Minibinder designs against an Lrp/AsnC family transcriptional regulator

The target is an Lrp/AsnC family transcriptional regulator from Nitrososphaerota.

Target sequence: MSMVNAYVLICCDLAASEKVVEELEKIDGVQEVSPVSGVYDIIVQISASTEDELKSIYMEIRKMKKVLTTITLIVSKTL

Starting binder: GEVTIYSDNYTFRISLPENEPPTLSVYKKGEDTPLATVTLDKKDLKPDDVITLRFEDGNLIIEAGGYRKTAPLNQ

Predicted starting complex, target first:
């Protein structure tokens, strides 16, 4: 049985990144939150049983107040 | 920074360099030379795009927003 996984690359206000990490860790389905350097500030691994549940998670992340933009990479289970 | 993603048959490496767009490289499991490398340039995509990665008929298919890209994985 496999979960559906995605990786969300997050651009946020640098001054807010610590708070954004703390808020991300409270979301159900978030597996790992890692600060990164470069174009994006945070990468988040999320997992869910279905693609619909996965979408609910990354939509919640996109709606966070200090999150400026995201890109979500969904890896198909057929890989 | 770099992030590595493992699947049953492939390894994906997301490279997040400073001052350059992130890249995604796809490797056949256990190999050091990428089958394909794709730039994840946020400037060329719509904000909050969702990118789906899948394999069909020897191709990596990348779908994002209103765009689809196909990269052959042979050689």
């Amino acid at each position: 049985m496999s979960m559906v996984n995605a990786y969300v690359l997050i651009c946020c206000d640098l001054a807010a990144s610590e708070k954004v990490v703390e808020e991300l860790e409270k979301i159900d389905g978030v597996q790992e939150v890692s600060p990164v350097s470069g174009v994006y500030d945070i990468i988040v691994q999320i997992s869910a049983s279905t693609e619909d549940e996965l979408k609910s998670i990354y939509m919640e992340i996109r709606k966070m107040k200090k999150v400026l933009t995201t890109i979500t990479l969904i890896v198909s289970k057929t890989l | 920074g770099e992030v590595t993603i493992y699947s049953d048959n492939y390894t994906f490496r997301i490279s997040l360099p400073e001052n350059e767009p992130p890249t995604l490289s796809v490797y056949k499991k256990g190999e050091d030379t990428p089958l394909a490398t794709v730039t994840l340039d946020k400037k060329d995509l719509k904000p909050d795009d969702v990118i789906t990665l899948r394999f069909e008929d020897g191709n990596l298919i990348i779908e994002a927003g209103g765009y689809r890209k196909t990269a052959p994985l042979n050689q």

All structures and binding effects described here were computed, and only experiments could confirm them.

Design 1. The starting binder received F12Y and I51M. Its Phe12 had rested against target Leu79, while Ile51 touched target Ile71 and Leu73 and made backbone hydrogen bonds with Thr72 and Ile74. Predicted binding was improved, making this the running best. Met51 kept those bonds and the Leu73 contact. Tyr12 met target Val75, and binder Tyr10 and Leu53 took over at Leu79, so broader nonpolar coverage may explain the gain.

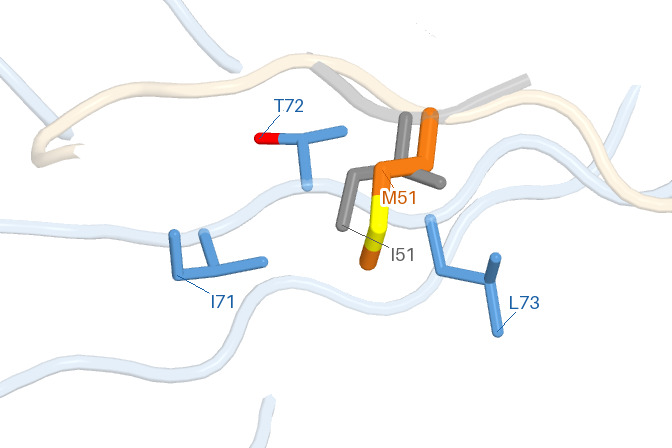
I51M beside target Ile71, Thr72 and Leu73, with the old side chain gray, the new one orange and target residues blue. Throughout, dashed lines are the polar contacts of just the one model drawn; a bond that most other predictions lack is treated as absent in the text.

Design 2. Y12M, L24S, L45Y and D49Y came together. Binder Tyr12 had contacted target Val75, Leu24 and Leu45 had grazed target Leu73 and Ile71 respectively, and Asp49 had paired its backbone with target Thr72. The predicted loss was large. No reliable bound arrangement emerged, so the contacts could not identify a cause.

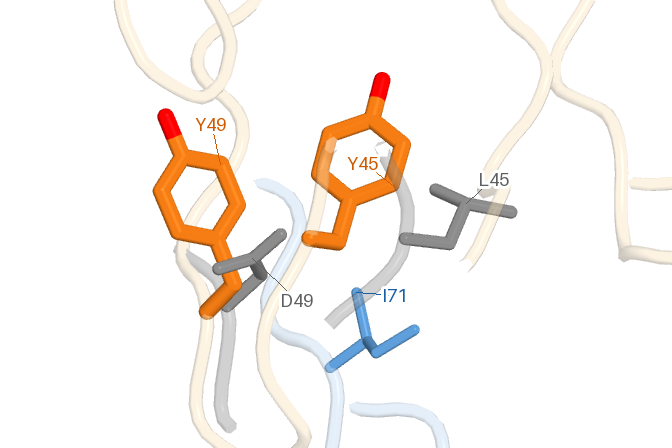
D49Y and L45Y near target Ile71.

Design 3. S7T and V50L each enlarged a strand residue. Binder Ser7 had brushed target Tyr7, and Val50 had sat against target Tyr58, Thr72 and Ile74. This design was predicted to bind far more weakly, and its placement on the target was uncertain. Leucine may have been too long for the space valine filled, though neither swap was tested alone.

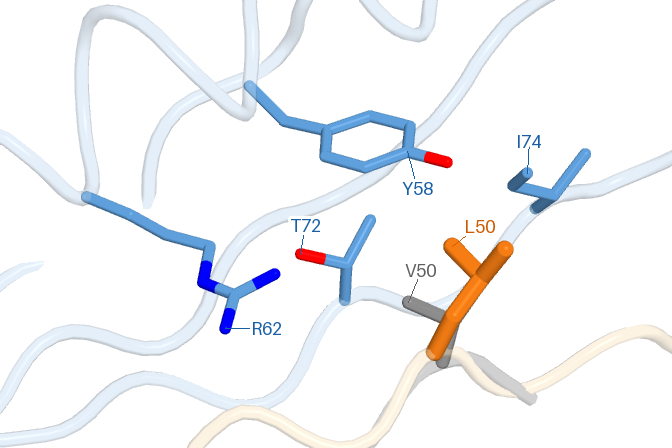
V50L with target Tyr58, Arg62, Thr72 and Ile74.

Design 4. Y12F removed the hydroxyl from the binder ring touching target Val75, and F55W enlarged the ring touching target Leu79. The pair was predicted to be deleterious. Both new rings contacted Leu79, while binder Tyr10 and Leu53 lost it. Gathering there at the expense of Val75 may have undone the earlier coverage.

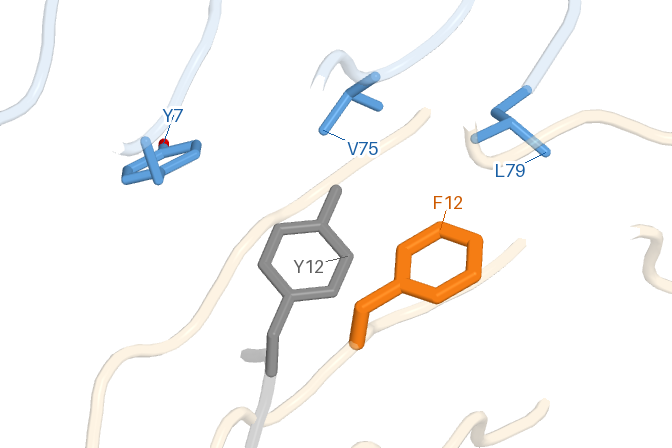
Y12F among target Tyr7, Val75 and Leu79.

Design 5. I5V and Y6Q altered the binder's first strand, where Ile5 had met target Tyr7 and Ile43 and Tyr6 had skimmed Tyr7. Predicted binding was reduced. Val5 retained both partners, Gln6 lightly touched target Tyr7 and Gln45, and binder Leu53 lost target Leu79. These modest changes left the reason unclear.

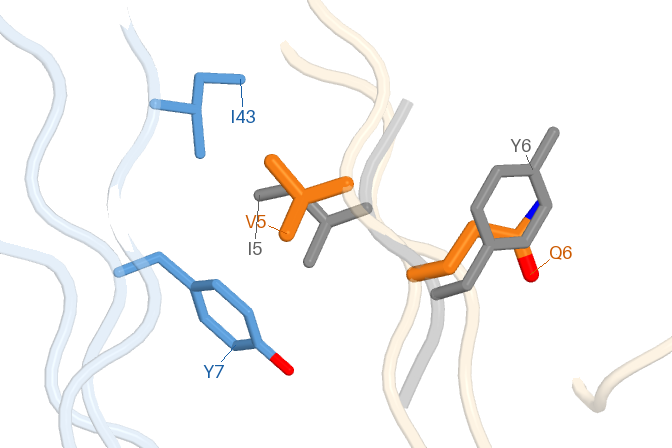
I5V and Y6Q near target Tyr7 and Ile43.

Design 6. D49N neutralized a binder loop residue whose backbone paired with target Thr72, and M51I restored the original side chain against target Leu73. A large predicted gain followed, and this became the running best. Asn49 added a hydrogen bond to the backbone of target Thr70, plausibly because its amide can donate one where aspartate cannot. Ile51 kept methionine's contacts, and its branched shape generally suits strands. Binder Arg54 gained target Ser76, while Asp48 lost its backbone pairing with target Thr70. Either swap could have contributed.

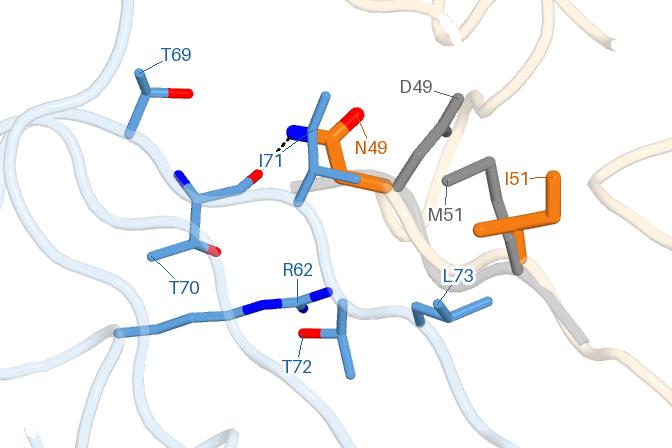
M51I and D49N along target Thr70, Ile71, Thr72 and Leu73.

Design 7. P22M replaced the binder proline lying against target Val39 and Tyr40, and I51A shortened the side chain on target Leu73. Predicted binding was greatly reduced. Met22 found no lasting partner, and Ala51 kept only its backbone bonds. Binder Leu16 and Leu24 also lost target Leu9 and Leu73 respectively, suggesting that strand pairing could not make up for thinner nonpolar packing.

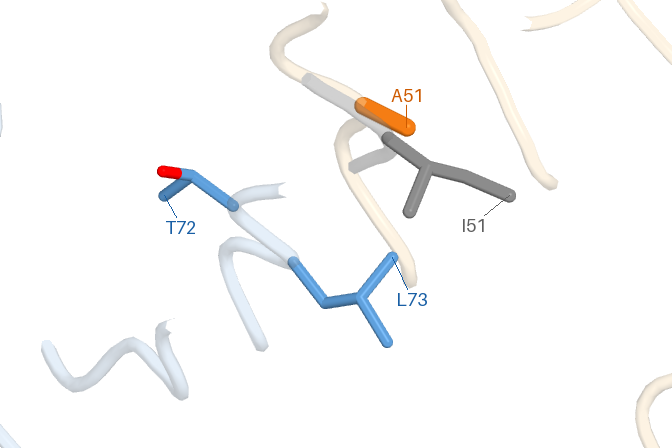
I51A beside target Thr72 and Leu73.

Design 8. The swaps were I14F, K42R, L53M and E56W. Binder Ile14 had grazed target Leu9, Ile43 and Leu73; Lys42 had hydrogen-bonded to target Thr69; Leu53 had covered target Leu73 and Val75; Glu56 had no regular partner. The set was predicted to be strongly deleterious. Phe14 reached target Leu9 and Ile71, and Trp56 reached Thr78, but Arg42 lost Thr69 and Met53 lost Val75. The added aromatic contacts apparently did not compensate.

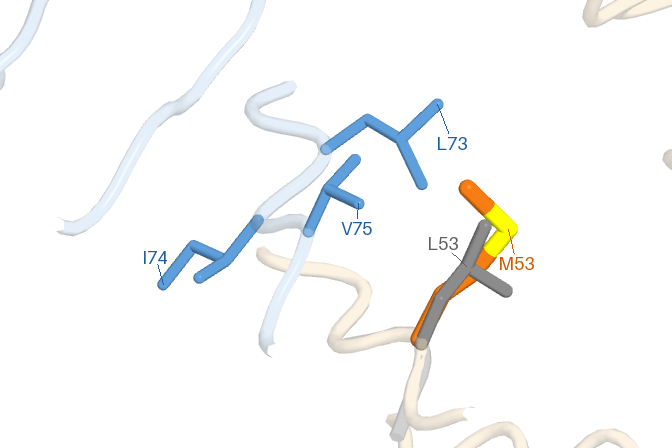
L53M with target Leu73, Ile74 and Val75.

Design 9. I5L reshaped the binder side chain on target Tyr7, while F55Y added a hydroxyl to a ring loosely touching target Val75 through Leu79. The design was predicted to bind more weakly. Leu5 kept Tyr7, binder Tyr55 and Tyr10 met target Leu79, and Arg54 left target Ser76. As in design 4, more rings at Leu79 brought no evident benefit.

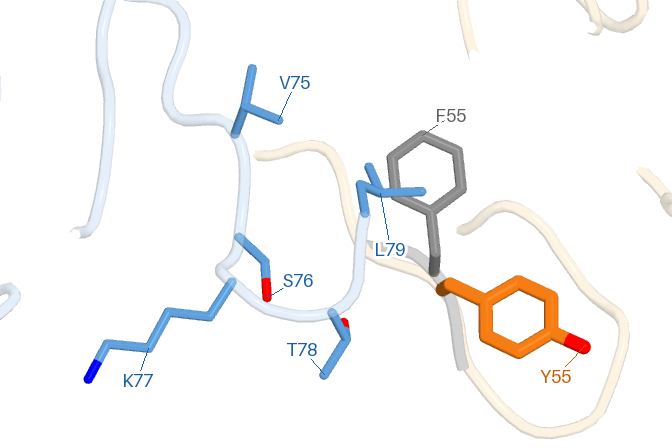
F55Y near the target stretch from Val75 to Leu79.

Design 10. V50K and R54Y changed the binder's pairing strand, where Val50 had contacted target Tyr58 and Ile74 and Arg54 had contacted target Ser76. The result was a large predicted loss. Lys50 retained only Ile74, and Tyr54 merely brushed target Ser76 and Leu79. A long, charged side chain probably suited this nonpolar spot near target Arg62 poorly, consistent with design 3 in suggesting a need for compactness.

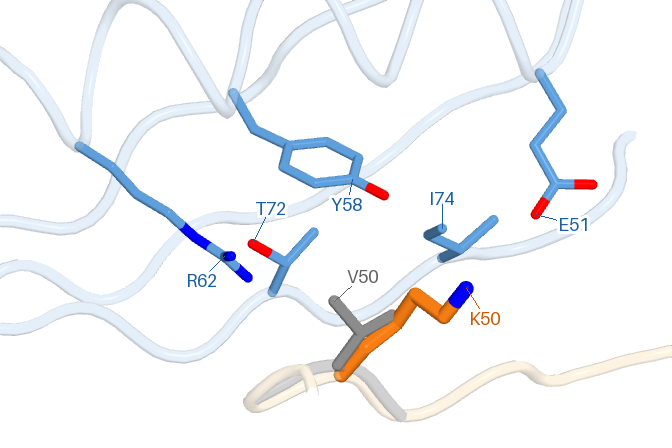
V50K among target Glu51, Tyr58, Arg62, Thr72 and Ile74.

Design 11. L40F and D48N affected binder loops. Leu40 had skimmed target Leu9 and Ile71, and the backbone of Asp48 had hydrogen-bonded to target Arg62. Predicted binding fell sharply. Neither replacement held a contact, and the binder settled differently on the target. Removing a negative charge near Arg62 may have mattered, as may the bulkier Phe40.

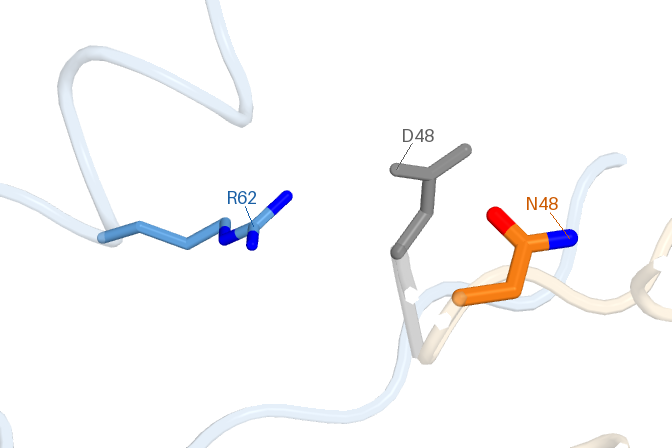
D48N near target Arg62.

Design 12. Y12F was paired with T52V. Binder Tyr12 had lain against target Val75, and Thr52 against target Ile74. This combination was predicted to bind much more weakly. Val52 kept Ile74, but Phe12 only grazed Val75, and binder Leu16 lost target Leu9. Together with design 4, this suggested that tyrosine held position 12 against Val75 better than phenylalanine did.

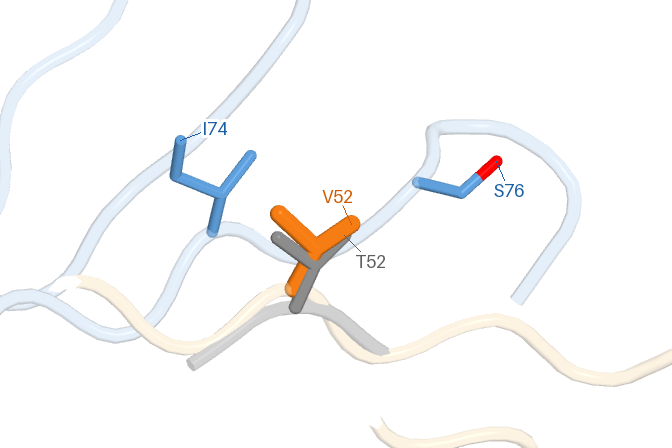
T52V beside target Ile74 and Ser76.

Design 13. Y12R replaced the binder ring on target Val75, and I14L changed a residue lightly touching target Leu9, Ile43 and Leu73. The swaps were predicted to be highly deleterious. Leu14 settled against Leu9, but Arg12 made only glancing contact with target Val75 and Leu79. A flexible, charged side chain was probably a poor cover for that nonpolar surface.

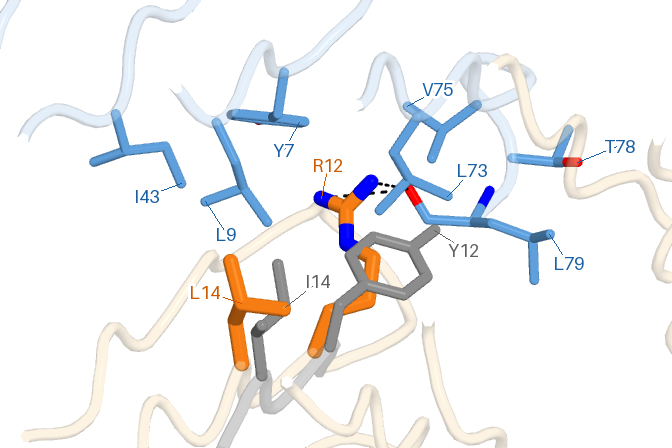
Y12R and I14L with target Leu9, Ile43, Leu73, Val75 and Leu79.

Design 14. G1K, L16I, E18P and L40F were combined. Binder Leu16 had contacted target Leu9 and Val36. The others had made light contacts with the target: Gly1 with Ser37 and Gly38, Glu18 with Gly38 and Val39, and Leu40 with Leu9 and Ile71. Predicted binding was much reduced. Ile16 met target Tyr40 instead, Lys1 brushed Val39, and Pro18 and Phe40 had no consistent partners. Binder Val3 also lost target Val36, so uncovering that patch was a plausible cause.

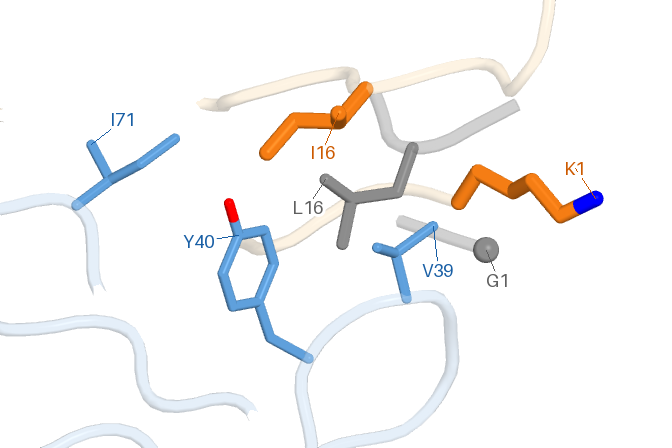
L16I and G1K near target Val39, Tyr40 and Ile71, with the old binder overlaid on the new pose.

Design 15. The swaps were S7E, N9D, T52V and K69L. Binder Ser7 and Lys69 had lacked persistent contacts, Asn9 had grazed target Thr78, and Thr52 had rested on target Ile74. Predicted binding was improved, and this became the running best. Glu7 hydrogen-bonded to target Asn5 and Tyr7, and both it and binder Asp8 formed salt bridges with target Lys77. Binder Phe55 added backbone pairing with target Ser76. Val52 kept Ile74, while Asp9 and Leu69 made no regular contact. The polar network was the likeliest reason, though no swap was isolated. Val52's presence here also pointed toward Y12F as the problem in design 12.

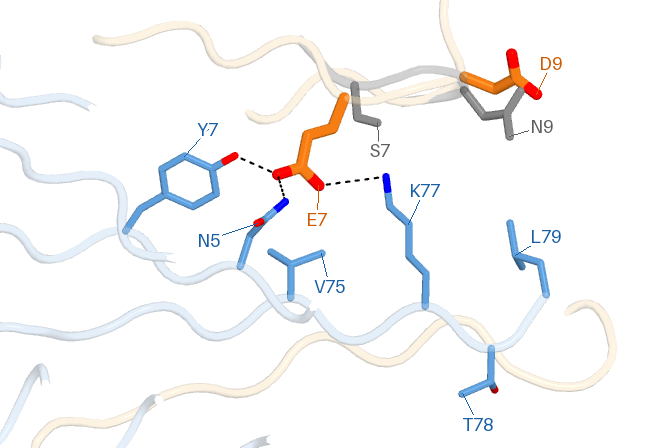
S7E and N9D near target Asn5, Tyr7, Lys77 and Thr78.

Design 16. L16A trimmed the binder side chain on target Leu9 and Val36, and E20R reversed a charge that had skimmed target Val39. A predicted loss resulted. Ala16 touched Val39 instead, and Arg20 had no stable partner. Binder Pro22 lost Val39, Glu7 lost target Asn5, and Asp8 lost target Lys77. Alanine was probably too short to hold leucine's patch.

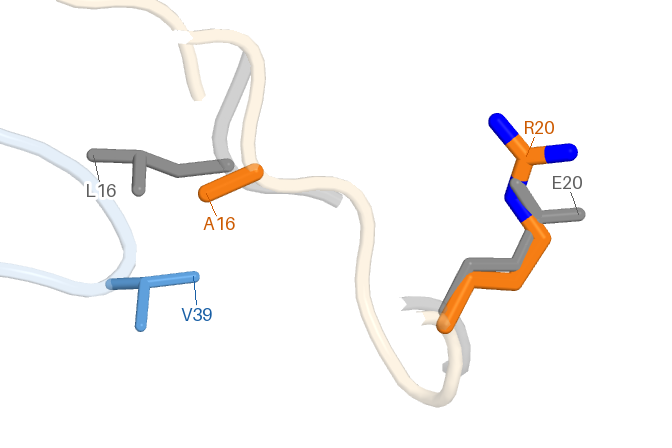
L16A and E20R near target Val39, with the old binder overlaid on the new pose.

Design 17. L16A, again removing the binder leucine from target Leu9 and Val36, was combined with P47D at a loop position with no lasting target contact. The design was predicted to bind more weakly. Asp47 found no partner, Ala16 moved to target Val39, and the same Pro22, Glu7 and Asp8 contacts disappeared. That repetition implicated the shared L16A swap.

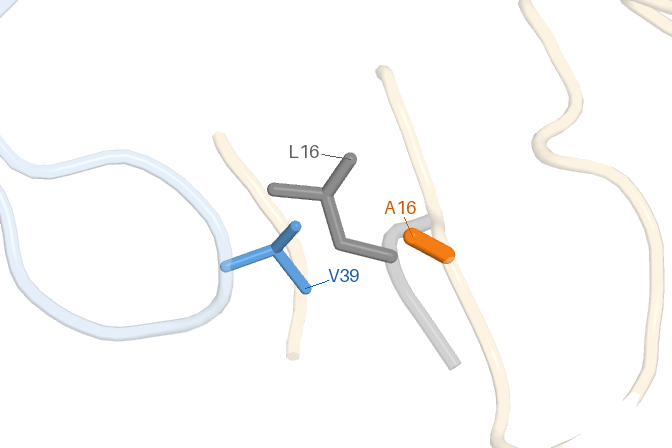
L16A near target Val39, with the old binder overlaid on the new pose.

Design 18. N49I and R54L made two polar binder residues nonpolar. Asn49 had hydrogen-bonded to the backbones of target Thr70 and Thr72, and Arg54 had formed a salt bridge with target Glu51. The pair was predicted to be deleterious. Ile49 paired its backbone with both threonines and touched target Ile71, while Leu54 met target Ser76. The binder repositioned, breaking the links from its Glu7 to target Asn5 and its Asp8 to target Lys77. The new packing apparently did not repay the lost polar interactions.

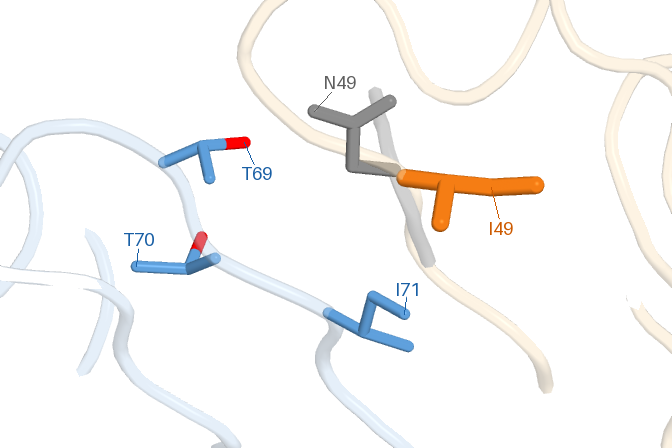
N49I beside target Thr69, Thr70 and Ile71.

Design 15 was the best overall, with a confidently modelled interface and far tighter predicted binding than the start. It carried forward S7E, N9D, F12Y, D49N, T52V and K69L.

Final binder: GEVTIYEDDYTYRISLPENEPPTLSVYKKGEDTPLATVTLDKKDLKPDNVIVLRFEDGNLIIEAGGYRLTAPLNQ

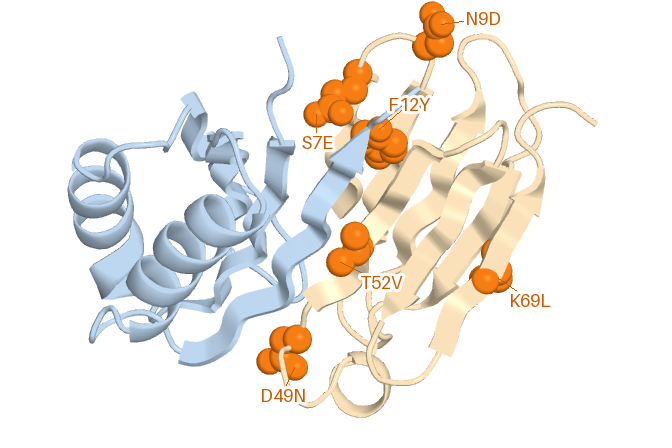
The final complex, with the target pale blue, the binder pale orange and side chains that differ from the start as orange spheres.

The predictions favor a binder whose residues 49 to 55 pair their backbone with target Thr72, Ile74, Ser76 and Thr78. Along that stretch, they favor an amide at 49 for target Thr70, compact valine at 50 for Tyr58 and Ile74, isoleucine at 51 for Leu73, and leucine at 53 for Leu73 and Val75. Nearby, they favor binder Tyr12 on target Val75, Leu16 on Leu9 and Val36, and Pro22 on Val39 and Tyr40. At the edges, they favor acidic binder residues at 7 and 8 facing target Lys77, Asp48 near Arg62, Arg54 opposite Glu51 and Lys42 at Thr69.

Because swaps came in groups, these preferences are inferences. The predictions argue against shrinking binder positions 16 or 51, lengthening 50, replacing Tyr12, enlarging Phe55, or trading the polar contacts for extra nonpolar bulk.